The target is the arsenite efflux transporter metallochaperone ArsD, from Bacillaceae.

Target sequence: MPKIEIFDPALCCSTGVCGPDVDPELTRFAKLHVELQRAGVDASRYNLSQEPGPFVENPEVGAIINEDLSLLPLTAIDGKVVKKGAYPTEAELMDWLQLDEGALRPKQPKNAINLL

Starting binder: SSFSLEEYKALFEAVVRFFYRKTNSPEARKIAEKWEKWFEKTKNPEKAELLFRIFIKLFRIFIGQ

The two are predicted to dock like this:
């Protein structure tokens, strides 16, 4: 299974709640990230201000952000950058990682059964 | 265009000292401290150059430049 790496910008918080505003894209992708891990995908996420090492250890990533930091976030599959400037959609993840339809959907919670 | 590993580390330290003089932000100081640790670990001058160039871009963001 391919490795996916997400390179977050410096002022991004991974939950999408950073100060007084909520960023829906960060919240959306935070949920997908949890779903990737639950599906057994080798998924890592790095923040530039907290973890600059991974950004410079990948030569393609390092070159892109040295050119223009506004090109973050970046998505890499097996070390190759496949998307710049936006977080992946569910459809992109399924395509890149060759996942079946519904593989990234959460299981129905046990409490939902108890409400019958 | 390229400096030695020691020269990049010296440039980084000078920029960090200037940064601390210009800002009272505890968050910015914590970020600079994390980057200092990464500079200390770096043995490759090409990676040190990238760290330095990226830090300068971040520094401008944190001081509102």
């Amino acid at each position: 299974m391919p490795k996916i790496e997400i390179f977050d910008p410096a002022l991004c918080c991974s939950t999408g709640v950073c100060g007084p505003d909520v960023d829906p894209e960060l919240t959306r992708f935070a949920k997908l990230h949890v779903e990737l891990q639950r599906a057994g995908v080798d998924a890592s996420r790095y923040n530039l201000s907290q973890e600059p090492g991974p950004f410079v250890e990948n030569p393609e990533v390092g070159a892109i952000i040295n050119e223009d930091l506004s090109l973050l976030p970046l998505t890499a599959i097996d070390g190759k950058v496949v998307k710049k400037g936006a977080y992946p959609t569910e459809a992109e993840l399924m395509d890149w990682l060759q996942l079946d339809e519904g593989a990234l959907r959460p299981k129905q919670p046990k409490n939902a059964i108890n409400l019958l | 265009s390229s400096f030695s590993l020691e020269e990049y580390k010296a440039l980084f330290e000078a920029v960090v000292r200037f940064f601390y003089r210009k800002t009272n932000s505890p968050e910015a100081r914590k970020i600079a401290e994390k980057w200092e640790k990464w500079f200390e670990k770096t043995k490759n001058p090409e990676k040190a150059e990238l760290l330095f160039r990226i830090f300068i871009k971040l520094f401008r963001i944190f001081i509102g430049q």

Every structure and binding outcome here is a computed prediction, with no experimental measurement behind it.

## Trial 1: Positions 34, 51 and 58

What do K34N, L51Y and L58F do to the starting binder, our first baseline?

Prediction: Computed binding hardly moves. N34 hydrogen-bonds to the backbone of target S49 and Q50, Y51 adds target G53, and F58 trades target L48 and L69 for A10 and S49. The baseline stays.

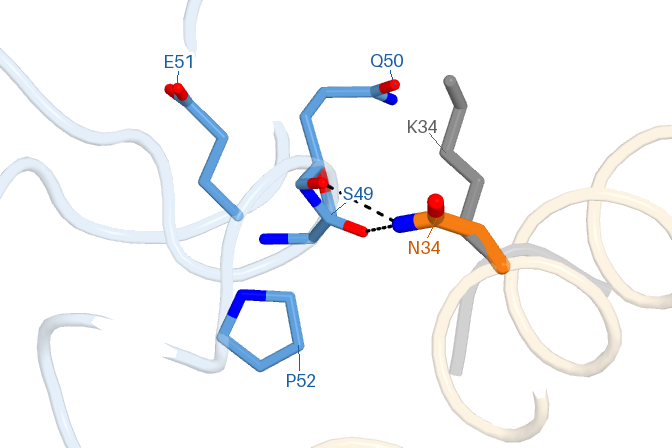
K34N beside target S49 and Q50, with the old side chain gray, the new one orange and target residues blue. Dashes in these pictures mark polar contacts in a single prediction; the text follows the consensus of the predictions, so the two can differ.

## Trial 2: Tryptophan and a loop

What if W38A in helix 2 is paired with T42L in the following loop?

Prediction: The pair is expected to enhance affinity. W38 rested against target P52 and G53, which alanine only grazes. L42 brushes target V56 and E57, where threonine had no stable contact, and binder I54 gains target N66. Less bulk may let the helices settle better. Both substitutions enter the baseline.

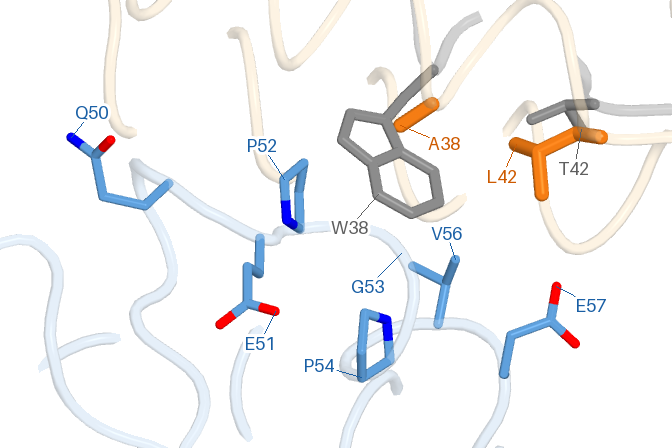
W38A and T42L with target P52, G53, V56 and E57.

## Trial 3: Neighboring leucines

How does helix 3 take L50N and L51F?

Prediction: Computed binding goes down sharply. L50 spanned target V56, G62 and N66; asparagine keeps only N66, with a hydrogen bond. F51 adds target P52, while binder R53 loses N66. The new bond seems a poor exchange for leucine's nonpolar coverage.

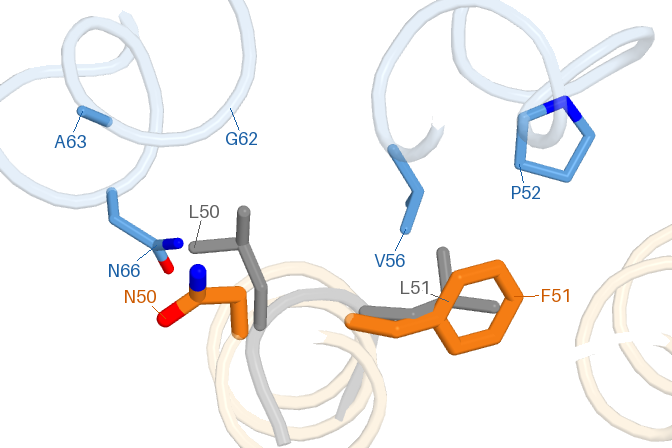
L50N and L51F with target P52, V56, G62 and N66.

## Trial 4: Changing charges

What follows from K34D with I61R?

Prediction: This is a poorer predicted binder. D34 meets target Q50 as lysine did, and R61 lies more fully against target L69 than isoleucine. These contacts do not explain the decline.

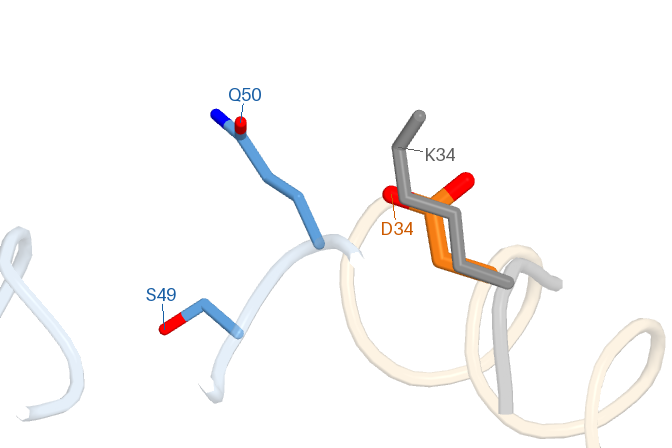
K34D near target S49 and Q50.

## Trial 5: Rings on helix 2

Does E27F with W35H change the result?

Prediction: Predicted binding is essentially unchanged. F27 reaches target L11, C12 and S49, where glutamate had no lasting contact. H35 keeps target P52 but loses tryptophan's packing with L48, and its backbone hydrogen bond moves from S49 to L48. Gains and losses may cancel; neither substitution is kept.

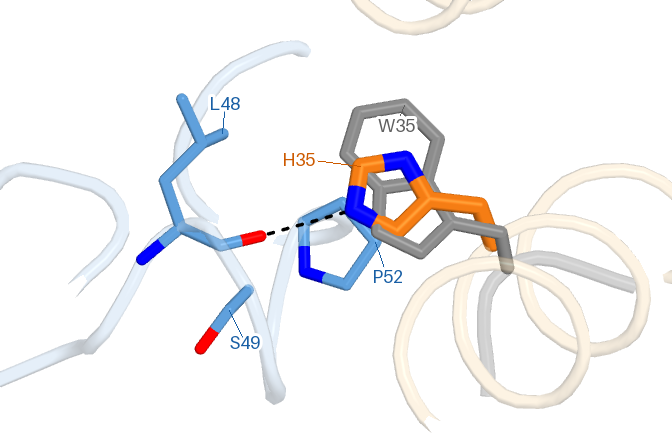
W35H with target L48, S49 and P52.

## Trial 6: Glutamate and methionine

What happens with L42E and I54M?

Prediction: Predicted binding is greatly reduced. E42 puts a negative charge near target E57. I54 touched target L48, I65 and N66, whereas methionine holds only I65. Repulsion and lost packing could both contribute.

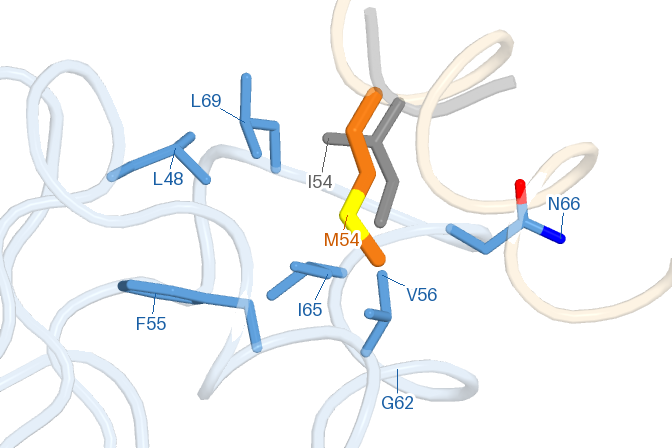
I54M among target L48, I65 and N66.

## Trial 7: Positions 27, 31 and 57

How do E27A, I31L and K57F fare together?

Prediction: Computed binding goes down. Position 27 stays out of contact, and 31 shifts from target S49 to Q50. F57 retains target L69, but its ring cannot supply lysine's hydrogen bond to the N66 backbone, a plausible cost.

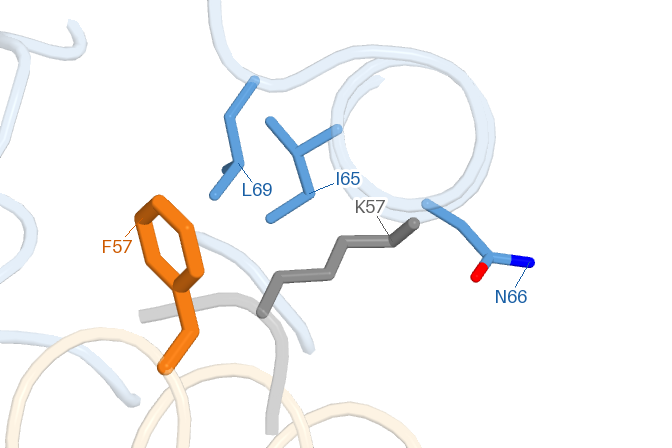
K57F beside target N66 and L69.

## Trial 8: Valines and an arginine

What should we expect from I31V, K34R and I54V?

Prediction: The design is far inferior by the score. V31 keeps target S49, and R34 adds a hydrogen bond to target Q50. The shorter V54 still meets target L48 and I65 but loses N66, as does packing from binder R53 and K57. Helix 3 may sit less snugly.

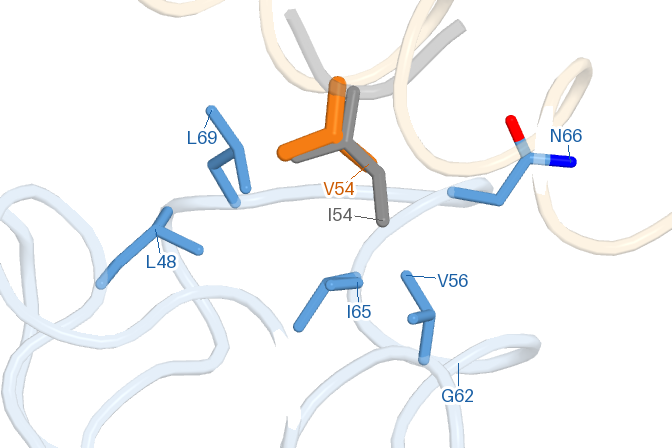
I54V with target L48, I65 and N66.

## Trial 9: Flexible side chains

Where does K34Q with L42M lead?

Prediction: These substitutions are expected to reduce affinity. Q34 preserves the contact with target Q50, and M42 leans on target V56, which leucine only skimmed. The contacts offer no clear cause.

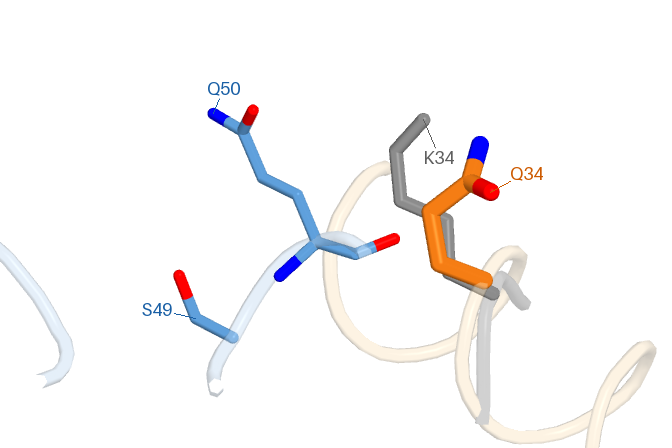
K34Q next to target S49 and Q50.

## Trial 10: Positions 27, 57 and 61

What about E27Y, K57I and I61T?

Prediction: Predicted binding is reduced. Y27 gains only glancing contact with target L11, C12, S49 and Q50, and T61 loses a faint touch on L69. I57 keeps target L69 but gives up the backbone bond to N66. As in trial 7, that loss may matter.

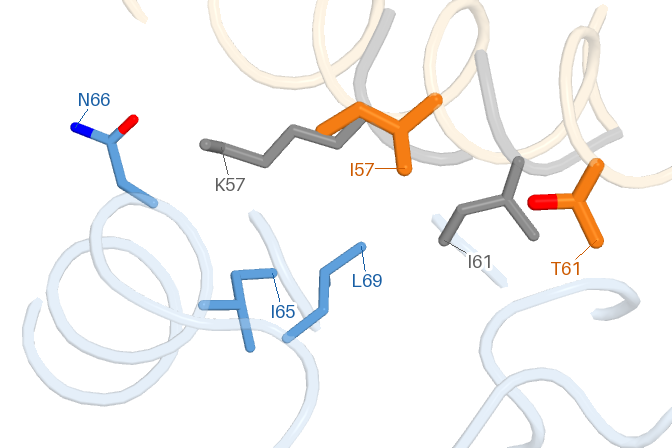
K57I and I61T near target N66 and L69.

## Trial 11: A hydroxyl and a charge reversal

Do I31T and E46K shift the balance?

Prediction: Computed binding stays about level. Threonine, branched like isoleucine, still sits against target S49, and binder position 46 makes no stable contact with either charge. The baseline remains that of trial 2.

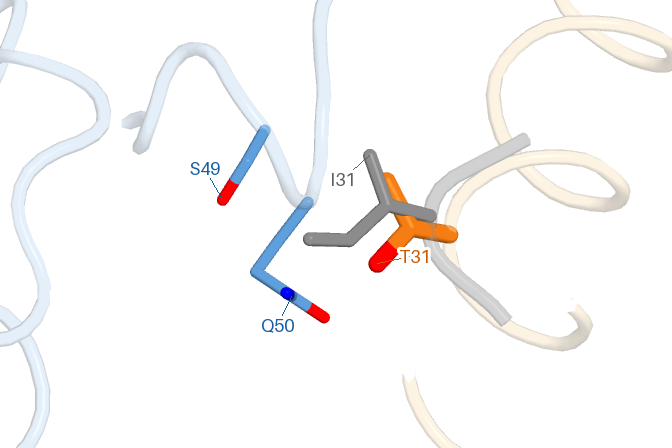
I31T beside target S49 and Q50.

## Trial 12: Positions 3 and 27

What does E27F do alongside F3Y?

Prediction: The result is a comparable predicted binder, and is not kept. Neither position holds a target contact before or after. F27 reached the target in trial 5, so its placement may depend on its neighbors.

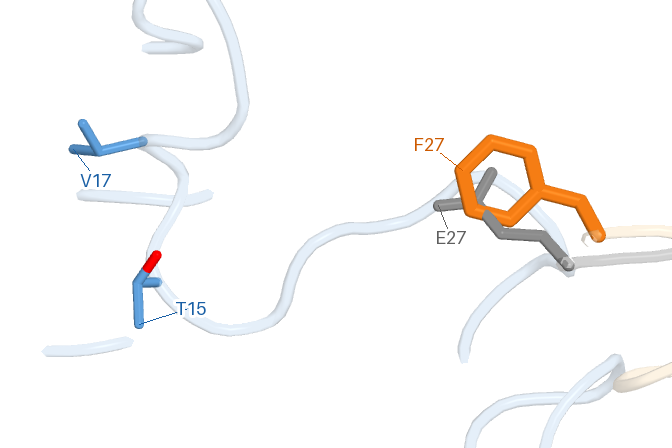
E27F with target T15 and V17.

## Trial 13: Shorter side chains on helix 3

How does R53N combine with I54V?

Prediction: Computed binding falls. N53 only grazes target N66, where arginine rested. V54 keeps target L48 and I65 but loses N66, and binder K57 loses its packing there too. The echo of trial 8 suggests valine is too small, though it is never tried alone.

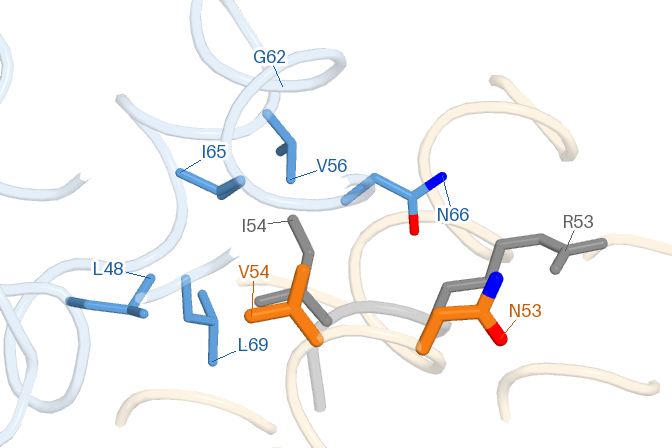
I54V and R53N with target L48, I65 and N66.

## Trial 14: Along helix 2

What comes of combining E27F, I31T and K34A?

Prediction: Computed binding goes up. Previously out of contact, position 27 now lays its ring against target L11, C12 and S49. T31 adds a hydrogen bond to S49 that isoleucine's side chain cannot make, and A34 still meets target Q50. E27F and I31T each appeared in neutral trials, so the gain may need the combination, or K34A. All three join the baseline.

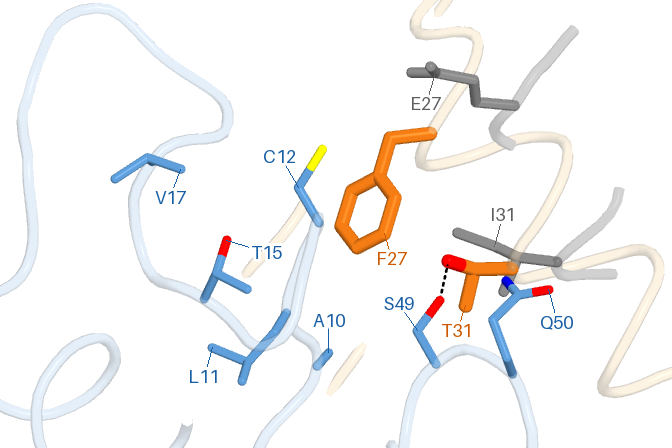
E27F and I31T with target L11, C12 and S49.

## Trial 15: Polar exchanges

What is the effect of N24S, A34N and R53Q?

Prediction: Little change in affinity is expected. Position 24 stays off the target, and Q53 turns a light touch on target N66 into a hydrogen bond. N34 bonds to the backbone of target S49 while binder W35 loses that bond, perhaps an even trade. The baseline stands.

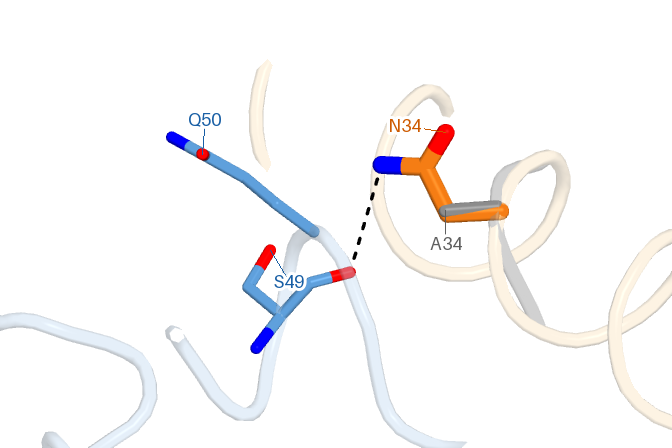
A34N beside target S49 and Q50.

## Trial 16: Positions 27, 47 and 50

How will F27L, K47R and L50F compare?

Prediction: They give a much poorer predicted binder. L27 leaves target L11, C12 and S49, merely brushing Q50. R47 bonds to the backbone of target V56, forfeiting lysine's salt bridge with E57. F50 keeps target N66 but loses V56 and G62. Shape seems to matter even when charge and hydrophobic character are preserved.

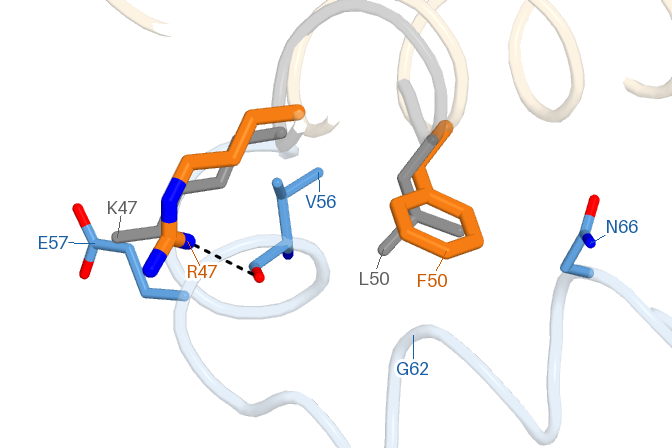
L50F and K47R with target V56, E57, G62 and N66.

## Trial 17: Across the helices

And if A14E accompanies A34N and R53Q?

Prediction: Predicted binding is about the same. Position 14, on helix 1, remains outside the interface. N34 again takes over binder W35's bond to target S49, while Q53, like arginine, only skims target N66. Nothing is carried forward.

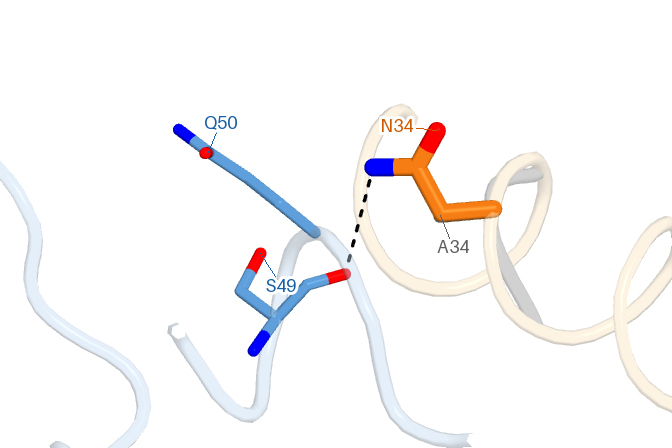
A34N with target S49 and Q50.

## Trial 18: Histidines and an asparagine

What happens when A34N comes with A28H and W35H?

Prediction: Predicted binding is improved. N34 adds a bond to the backbone of target S49. H35 gives up tryptophan's S49 bond and L48 packing, but keeps target P52 and the L48 backbone bond. Binder L42 settles against target V56; position 28 has no stable contact either way. N34 and H35 may complement each other along the target loop, though H28 could help indirectly. This becomes the baseline.

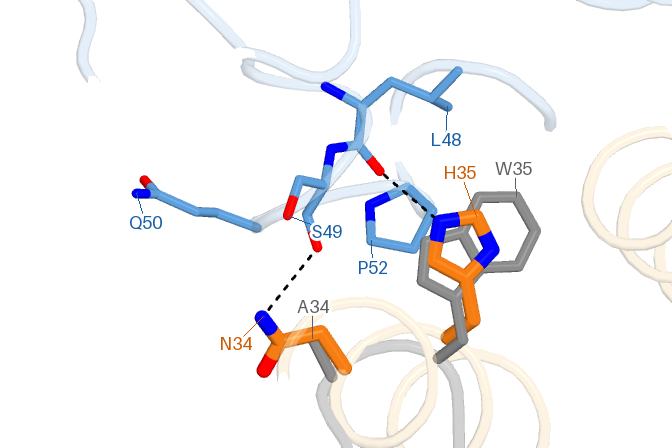
W35H and A34N with target L48, S49, Q50 and P52.

## Trial 19: Arginine and tyrosine

What do H35R and L51Y bring?

Prediction: Computed binding drops steeply. H35 bonded to the backbone of target L48 and touched P52, and L51 covered target P52 and V56. The variant cannot be placed reliably on the target, so its contacts cannot explain the drop. L51Y was tolerated in trial 1, in a different setting, which tentatively points to arginine or the pairing.

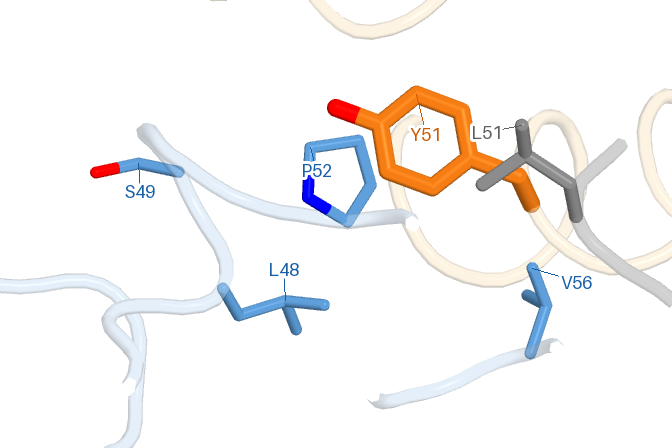
L51Y near target P52 and V56.

## What ArsD wants from a binder

The best design comes from trial 18 and is a far better predicted binder than the start, with a confidently modelled interface. It carries E27F, A28H, I31T, K34N, W35H, W38A and T42L.

Final binder: SSFSLEEYKALFEAVVRFFYRKTNSPFHRKTAENHEKAFEKLKNPEKAELLFRIFIKLFRIFIGQ

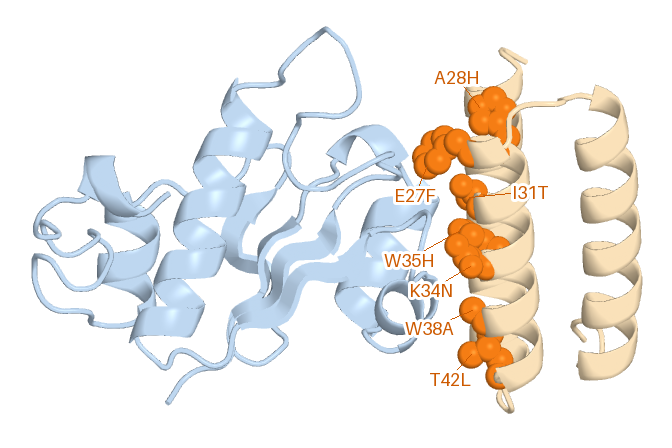
The final complex, with the target pale blue, the binder pale orange and side chains that differ from the start as orange spheres.

On helix 2, the predictions favor phenylalanine at 27 against target A10, L11 and C12, followed by compact hydrogen-bonding residues, T31, N34 and H35, facing the target loop from L48 to Q50. They also favor a small residue at 38 beside target P52, paired with leucine at 42 against V56.

On helix 3, they favor the original aliphatic side chains: L50, L51, I54 and L58 cover the nonpolar surface of target L48, P52, V56, I65 and L69. Lysines supply the polar links, K47 to target E57 and K57 to the backbone of target N66.

Because substitutions came in groups, individual blame is uncertain. Still, the predictions argue against reshaping binder L50 or I54, making 57 hydrophobic, placing an acid at 42, or putting arginine at 35 or 47.